# Refining a minibinder against a DUF317 protein

The target is a DUF317 domain-containing protein from Ornithinimicrobium, or possibly one domain of it: MKPSPGEVASRVTAIVESPWPRHLEDGLPWLQSFGIDTDTAEETPRRGADRSWHMAAMPSWGAVRAGWGTYRDEFADIFWFLWDGESSADVLRAADDLARALTDVHGDPREVTEATQYSGGSWWWQLEQHSIEMYAYSGAVNPDGYPTGSPCVQLHIDLRAVAEPREAEARRTHG

The starting binder is a helical miniprotein of 79 residues: MTEEEKRRKVMKILLEILEAILKGEISYAEARDKLKQTARETKDDPELHGIAVNIMNNAEAGEKRQLKKILDSLKKKLE

Predicted structure:
Amino acid sequence: MKPSPGEVASRVTAIVESPWPRHLEDGLPWLQSFGIDTDTAEETPRRGADRSWHMAAMPSWGAVRAGWGTYRDEFADIFWFLWDGESSADVLRAADDLARALTDVHGDPREVTEATQYSGGSWWWQLEQHSIEMYAYSGAVNPDGYPTGSPCVQLHIDLRAVAEPREAEARRTHG
Amino acid sequence: MTEEEKRRKVMKILLEILEAILKGEISYAEARDKLKQTARETKDDPELHGIAVNIMNNAEAGEKRQLKKILDSLKKKLE
């Protein structure tokens, strides 16, 4: 698997131990320092106080794509789609290995949802200043017979001080 | 509220989020936050949890065809 689960866990640790830039203009060089080719990203349509970029290339990680976002001009999160298109078994094994590696460094996740016929599992580590969330997609066909997409792992790191107010606003406006 | 009523309420929330995504009425970040909340709240309901995370993955990946398939499935469940 490229990148290895251990390499991913090391990168997550480097990011959460790094001082996060406050604003996007300092955030771009910071993202680049982790291997993200920010010039290849596409900004999604802007709505309200949120801005988001996705599908940035990450050449040292092959087909992996990265994204990030801001809320009220503050740098909020980074995310990746890992191992897209690998076999379901390999993706689920890599997710378990990554979860173990993250747990070894950051402690037990606050919540774990086990794999089912509908999803490959999900993990949520809540750290002092950051939240790490992982979702494994097995590529399984759900009970309605539609495909769930190709196997992959979606990994998010949020800065809690910025992301939590954004989440609270989302709850207030839409239930 | 019965468990069936709770499930229907969640399905309606997921449908509204998905429609808003497809119409361009909410940002992907706002959609992700709502879908993360729904996924956390449905950890004991594997089907609803799976729908929430599948919408989230396909929205962030830009897979509009898959989103429309999920939409059609939700509408059938709510008929």

The site centers on a sheet where the target's aromatic F79, F81, W124, Y135 and Y137 lie among its acidic D77, E133 and D158. A target helix carrying R166 to T173 borders it, as do loops bearing target Y118 and Y146. Binder helix 2 faces the target's helix and charged residues, helix 3 lies across the sheet, and helix 4 reaches a loop.

Every structure and every change in binding described here comes from computation, not measurement. Each variant is built on the running best and compared with it. Residues belong to the binder unless marked as the target's.

## The sheet and its bordering helix

The first substitution, A61L in helix 3, is predicted to strengthen binding greatly. Alanine only grazes target F81, whereas leucine rests against the ring. The larger hydrophobic side chain probably fills space that a methyl group leaves open. This variant becomes the running best.

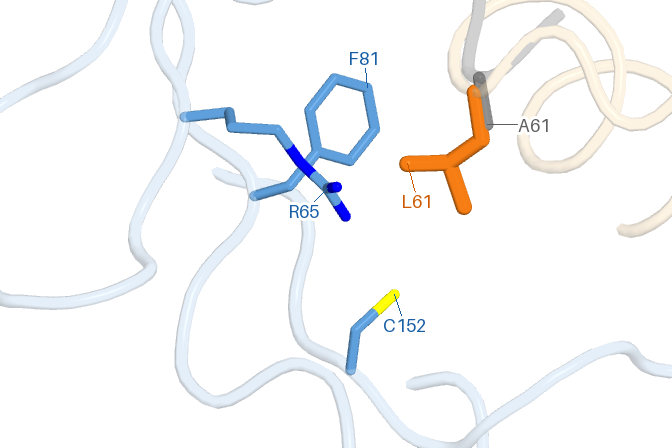
A61L near target R65, F81 and C152, with the old side chain gray, the new one orange and target residues blue. Here and below, any dashes link polar atoms that lie close in one sampled model; the text goes by what most predictions agree on, which may be fewer bonds.

Pairing Q37E with E41L in helix 2 makes the design less likely to bind, by the model. Residue 37 lies against target R171 in either form, with no salt bridge from the new glutamate, and residue 41 has no lasting target contact before or after. These contacts do not explain the decline, and both substitutions are dropped.

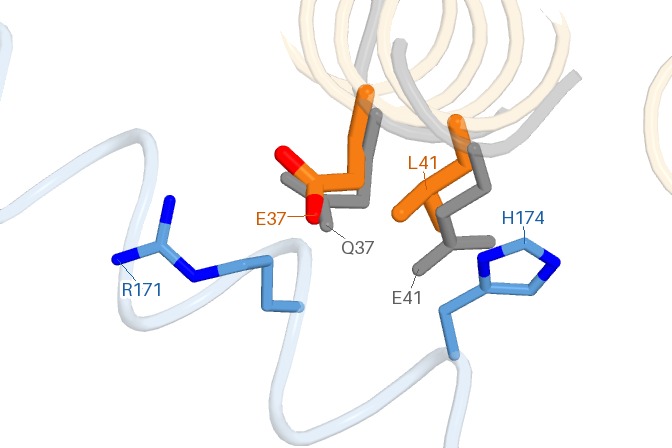
Q37E and E41L, shown with target R171 and H174.

K34G, in the same helix, is predicted to weaken binding sharply. Lysine lies along target A170, T173 and H174 and hydrogen-bonds to that threonine, while glycine scarcely reaches target A170. The lost packing is a likely cause, and glycine's flexibility may also destabilize the helix. K34 stays.

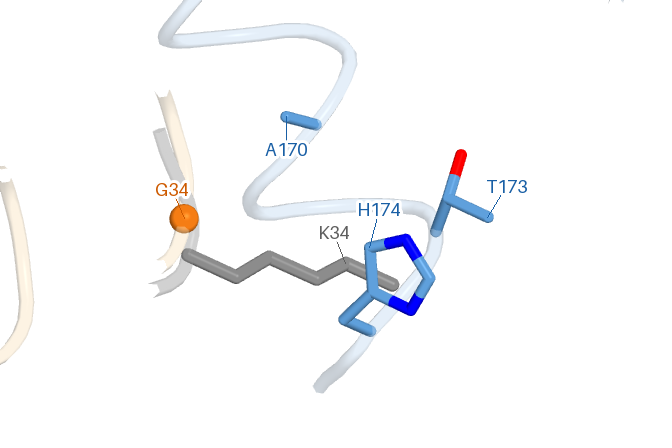
K34G beside target A170, T173 and H174.

With H49L in helix 3, the design is much less likely to bind, by the model. Histidine sits against target T113 on the sheet, but leucine makes only glancing contact. A flat ring may fit this surface better than a branched side chain. The running best is unchanged.

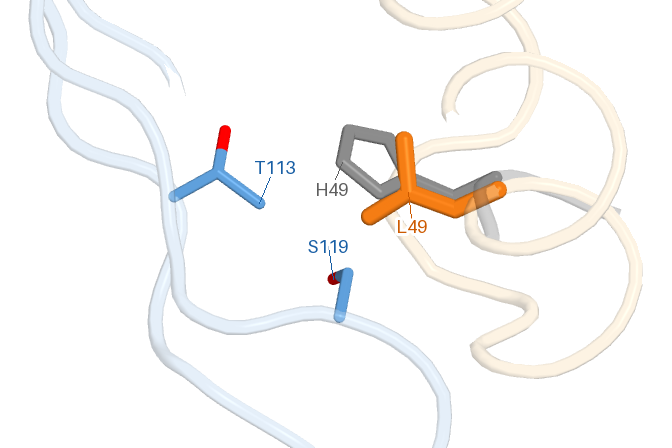
H49L near target T113 and S119.

Back in helix 2, E30Y is predicted to weaken binding by a wide margin. Glutamate only brushes the target, whereas tyrosine presses on target A170 and T173 and hydrogen-bonds to the latter. Nearby, however, S27 loses its packing against target R47, and A29 parts from target D50. The bulky ring may gain its contacts by displacing its neighbors, and it is not kept.

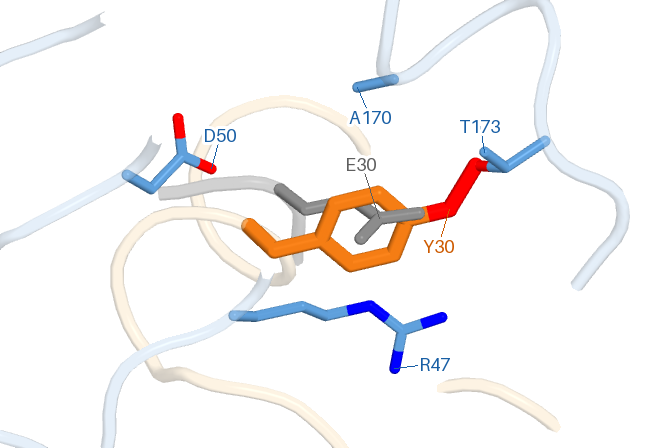
E30Y among target R47, D50, A170 and T173.

E60R in helix 3 leaves the design less likely to bind, by the model. E60 touches target H54 and F81, with a backbone hydrogen bond to that histidine and another hydrogen bond to target Q154. Arginine retains only the contact with target F81 and adds a salt bridge to target D84. The ion pair apparently cannot offset a poorer fit against the sheet, and the variant is set aside.

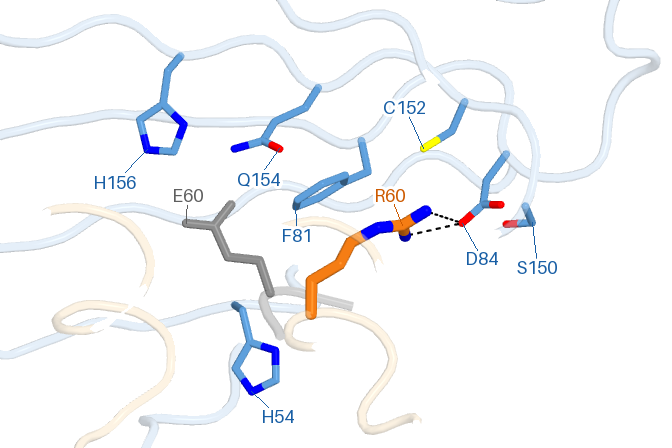
E60R with target H54, F81, D84 and Q154.

D33S in helix 2 is predicted to leave binding about the same. Aspartate forms a salt bridge with target R166 but also sits near the like charge of target E167. Serine still touches that glutamate while giving up both attraction and repulsion, which may cancel. The running best keeps D33.

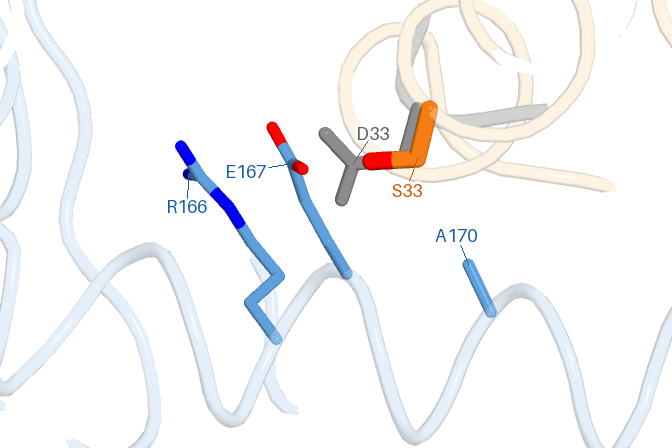
D33S facing target R166, E167 and A170.

## The loops and the rim of the site

Together, N54L and L61I in helix 3 are predicted to weaken binding. N54 hydrogen-bonds to the backbone of target Y118 and rests on target T148, whereas leucine merely skims the area. Isoleucine at 61 still meets target F81. The loops may prefer a polar partner, or beta-branched isoleucine may suit the helix less well, but the effects cannot be separated. Neither substitution is carried forward.

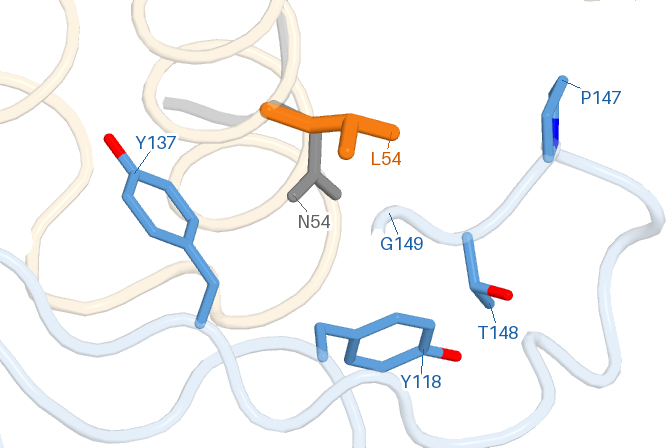
N54L among target Y118, Y137, P147, T148 and G149.

E47D, early in helix 3, makes the design far less likely to bind, by the model. Glutamate lies against target Y118 despite the nearby negative charge of target D144. Aspartate, one methylene shorter, hardly reaches the ring, which suggests that length matters here. E47 is retained.

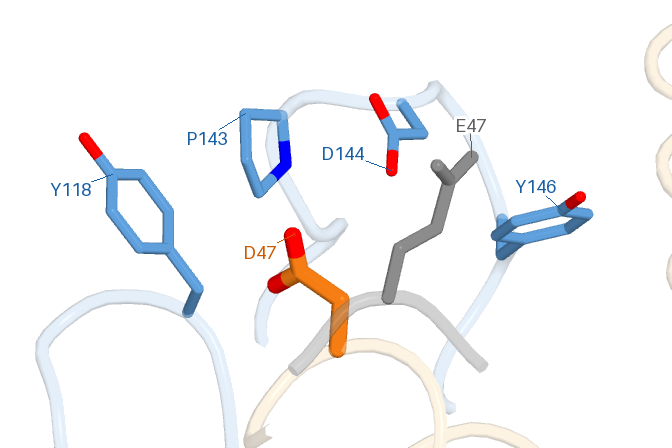
E47D near target Y118, D144 and Y146.

In helix 4, I70D produces little predicted change in binding. Isoleucine has only faint contact with target Y146 and P147, and aspartate has equally faint contact with target N142. The position seems too peripheral to contribute much, and I70 remains.

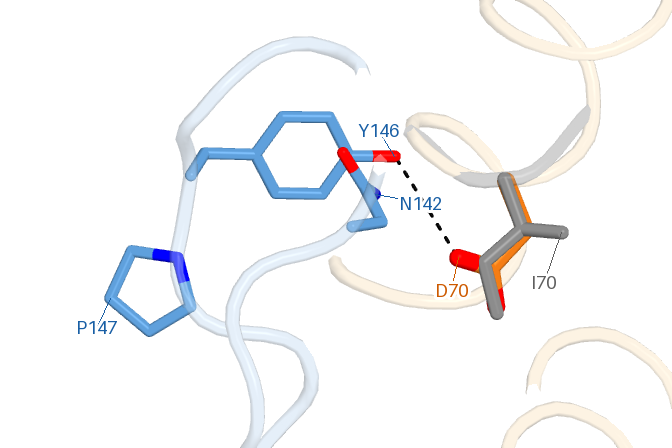
I70D beside target N142, Y146 and P147.

A variant combining Y28R in helix 2 with K77F in helix 4 is about as likely to bind as the running best, by the model. Arginine keeps tyrosine's contact with target T44 but loses target H54, as does E60. Phenylalanine settles against target Y146, which lysine only grazed. A loss and a gain may balance, and neither substitution is adopted.

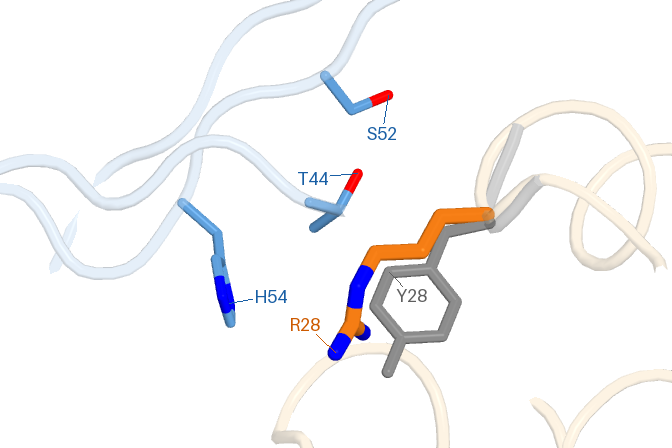
Y28R with target T44, S52 and H54.

R40E with E41D, both in helix 2, is predicted to weaken binding severely. R40 lies on target W124 and forms a salt bridge with target E133. Glutamate loses both interactions and brings a negative charge near target E111, while residue 41 still has no stable target contact. Charge reversal at 40 is the likelier cause, although it is not tested alone. The pair is discarded.

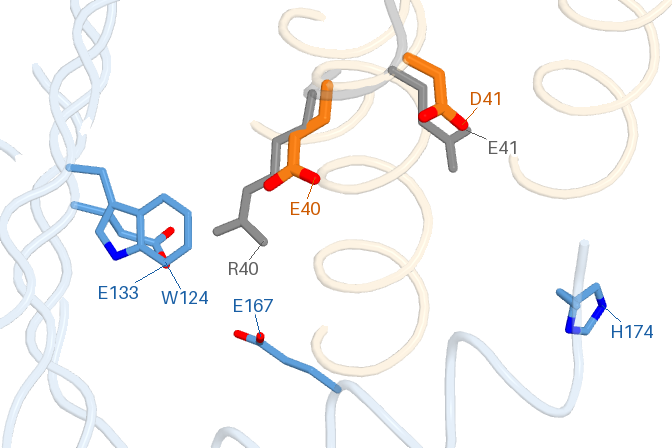
R40E and E41D, shown with target W124, E133 and E167.

## Along the helix 3 face

H49F in helix 3 and S73Y in helix 4 together make the design more likely to bind, by the model. Phenylalanine preserves histidine's contact with target T113 and extends to target S119. Tyrosine, like serine before it, lies against target Y146 but offers a broader surface. The result fits the ring preference suggested by H49L, though either substitution could be responsible. Both join A61L in the running best.

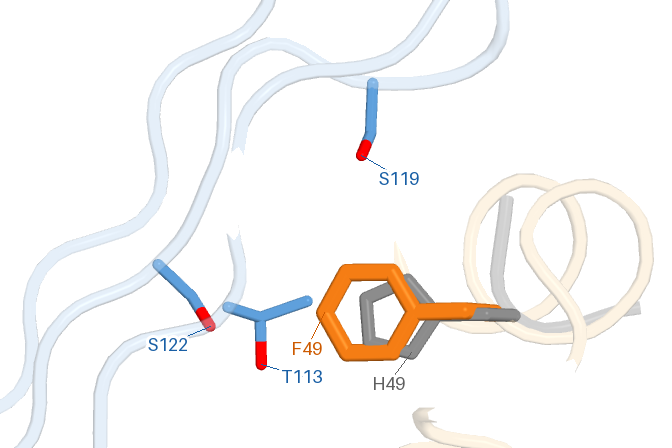
H49F near target T113, S119 and S122.

On that background, E60Y is predicted to strengthen binding. Tyrosine gives up glutamate's hydrogen bond to target Q154, keeps the contacts with target H54 and F81, and adds target F79 and H156. Its backbone also hydrogen-bonds to target H54. Taken with E60R, this suggests that the ring-rich patch suits an aromatic side chain better than either charge. Y60 enters the running best.

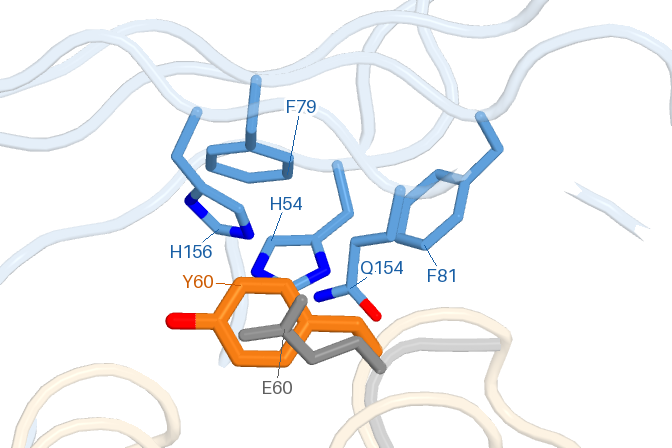
E60Y among target H54, F79, F81, Q154 and H156.

Combining V53L with N54E leaves predicted binding essentially unchanged. Leucine reproduces valine's contacts with target Y135 and Y137. Glutamate stays against target T148 and trades asparagine's hydrogen bonds to target Y118 and Y146 for one to the backbone of target G149. The exchange appears roughly even, and the running best stands.

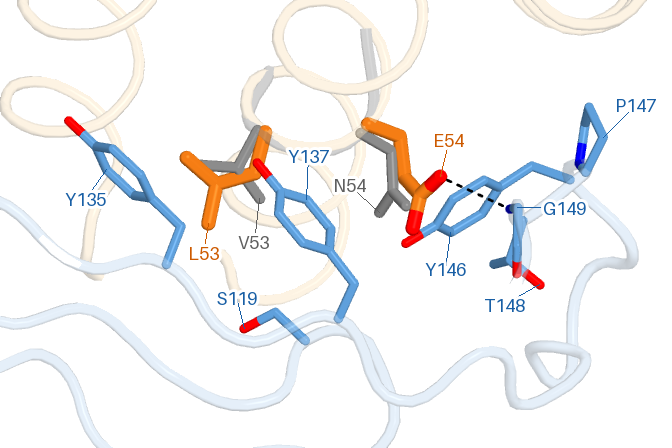
V53L and N54E with target Y135, Y137, Y146, T148 and G149.

## The whole interface

The best design overall carries H49F, E60Y, A61L and S73Y. By the model, it is far more likely to bind than the starting design, and its interface is predicted with confidence.

Its sequence is: MTEEEKRRKVMKILLEILEAILKGEISYAEARDKLKQTARETKDDPELFGIAVNIMNNAYLGEKRQLKKILDYLKKKLE

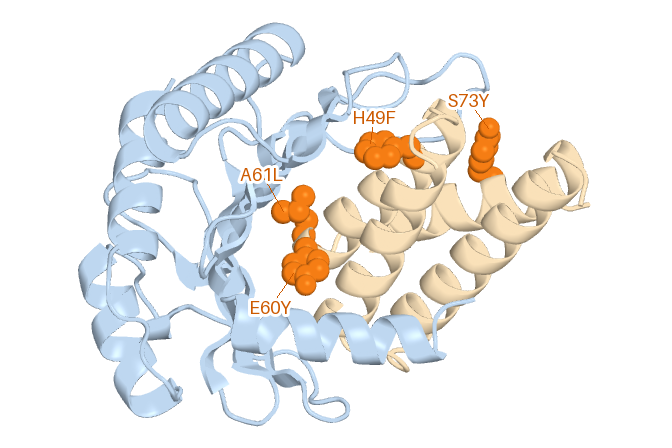
The final complex, with the target pale blue, the binder pale orange and the side chains that differ from the start as orange spheres.

Against this target, the predictions favor a binder that covers the sheet with hydrophobic and aromatic side chains from helix 3. The clearest cases are leucine at 61 against target F81 and tyrosine at 60 among the neighboring rings. Aromatic residues at 49 and 73 are favored as a pair, while a hydrophobic residue at 53 and a polar one at 54 appear to allow some variation.

Around that core, the predictions favor long side chains that reach their partners: K34 along the target's helix, E47 against target Y118, and probably a positive R40 beside target W124 and E133. Positions 33 and 70 tolerate the substitutions tried. The changes to avoid, by the model, are shortening 34 or 47, leucine at 49, arginine at 60, a bulky ring at 30, and probably a negative charge at 40.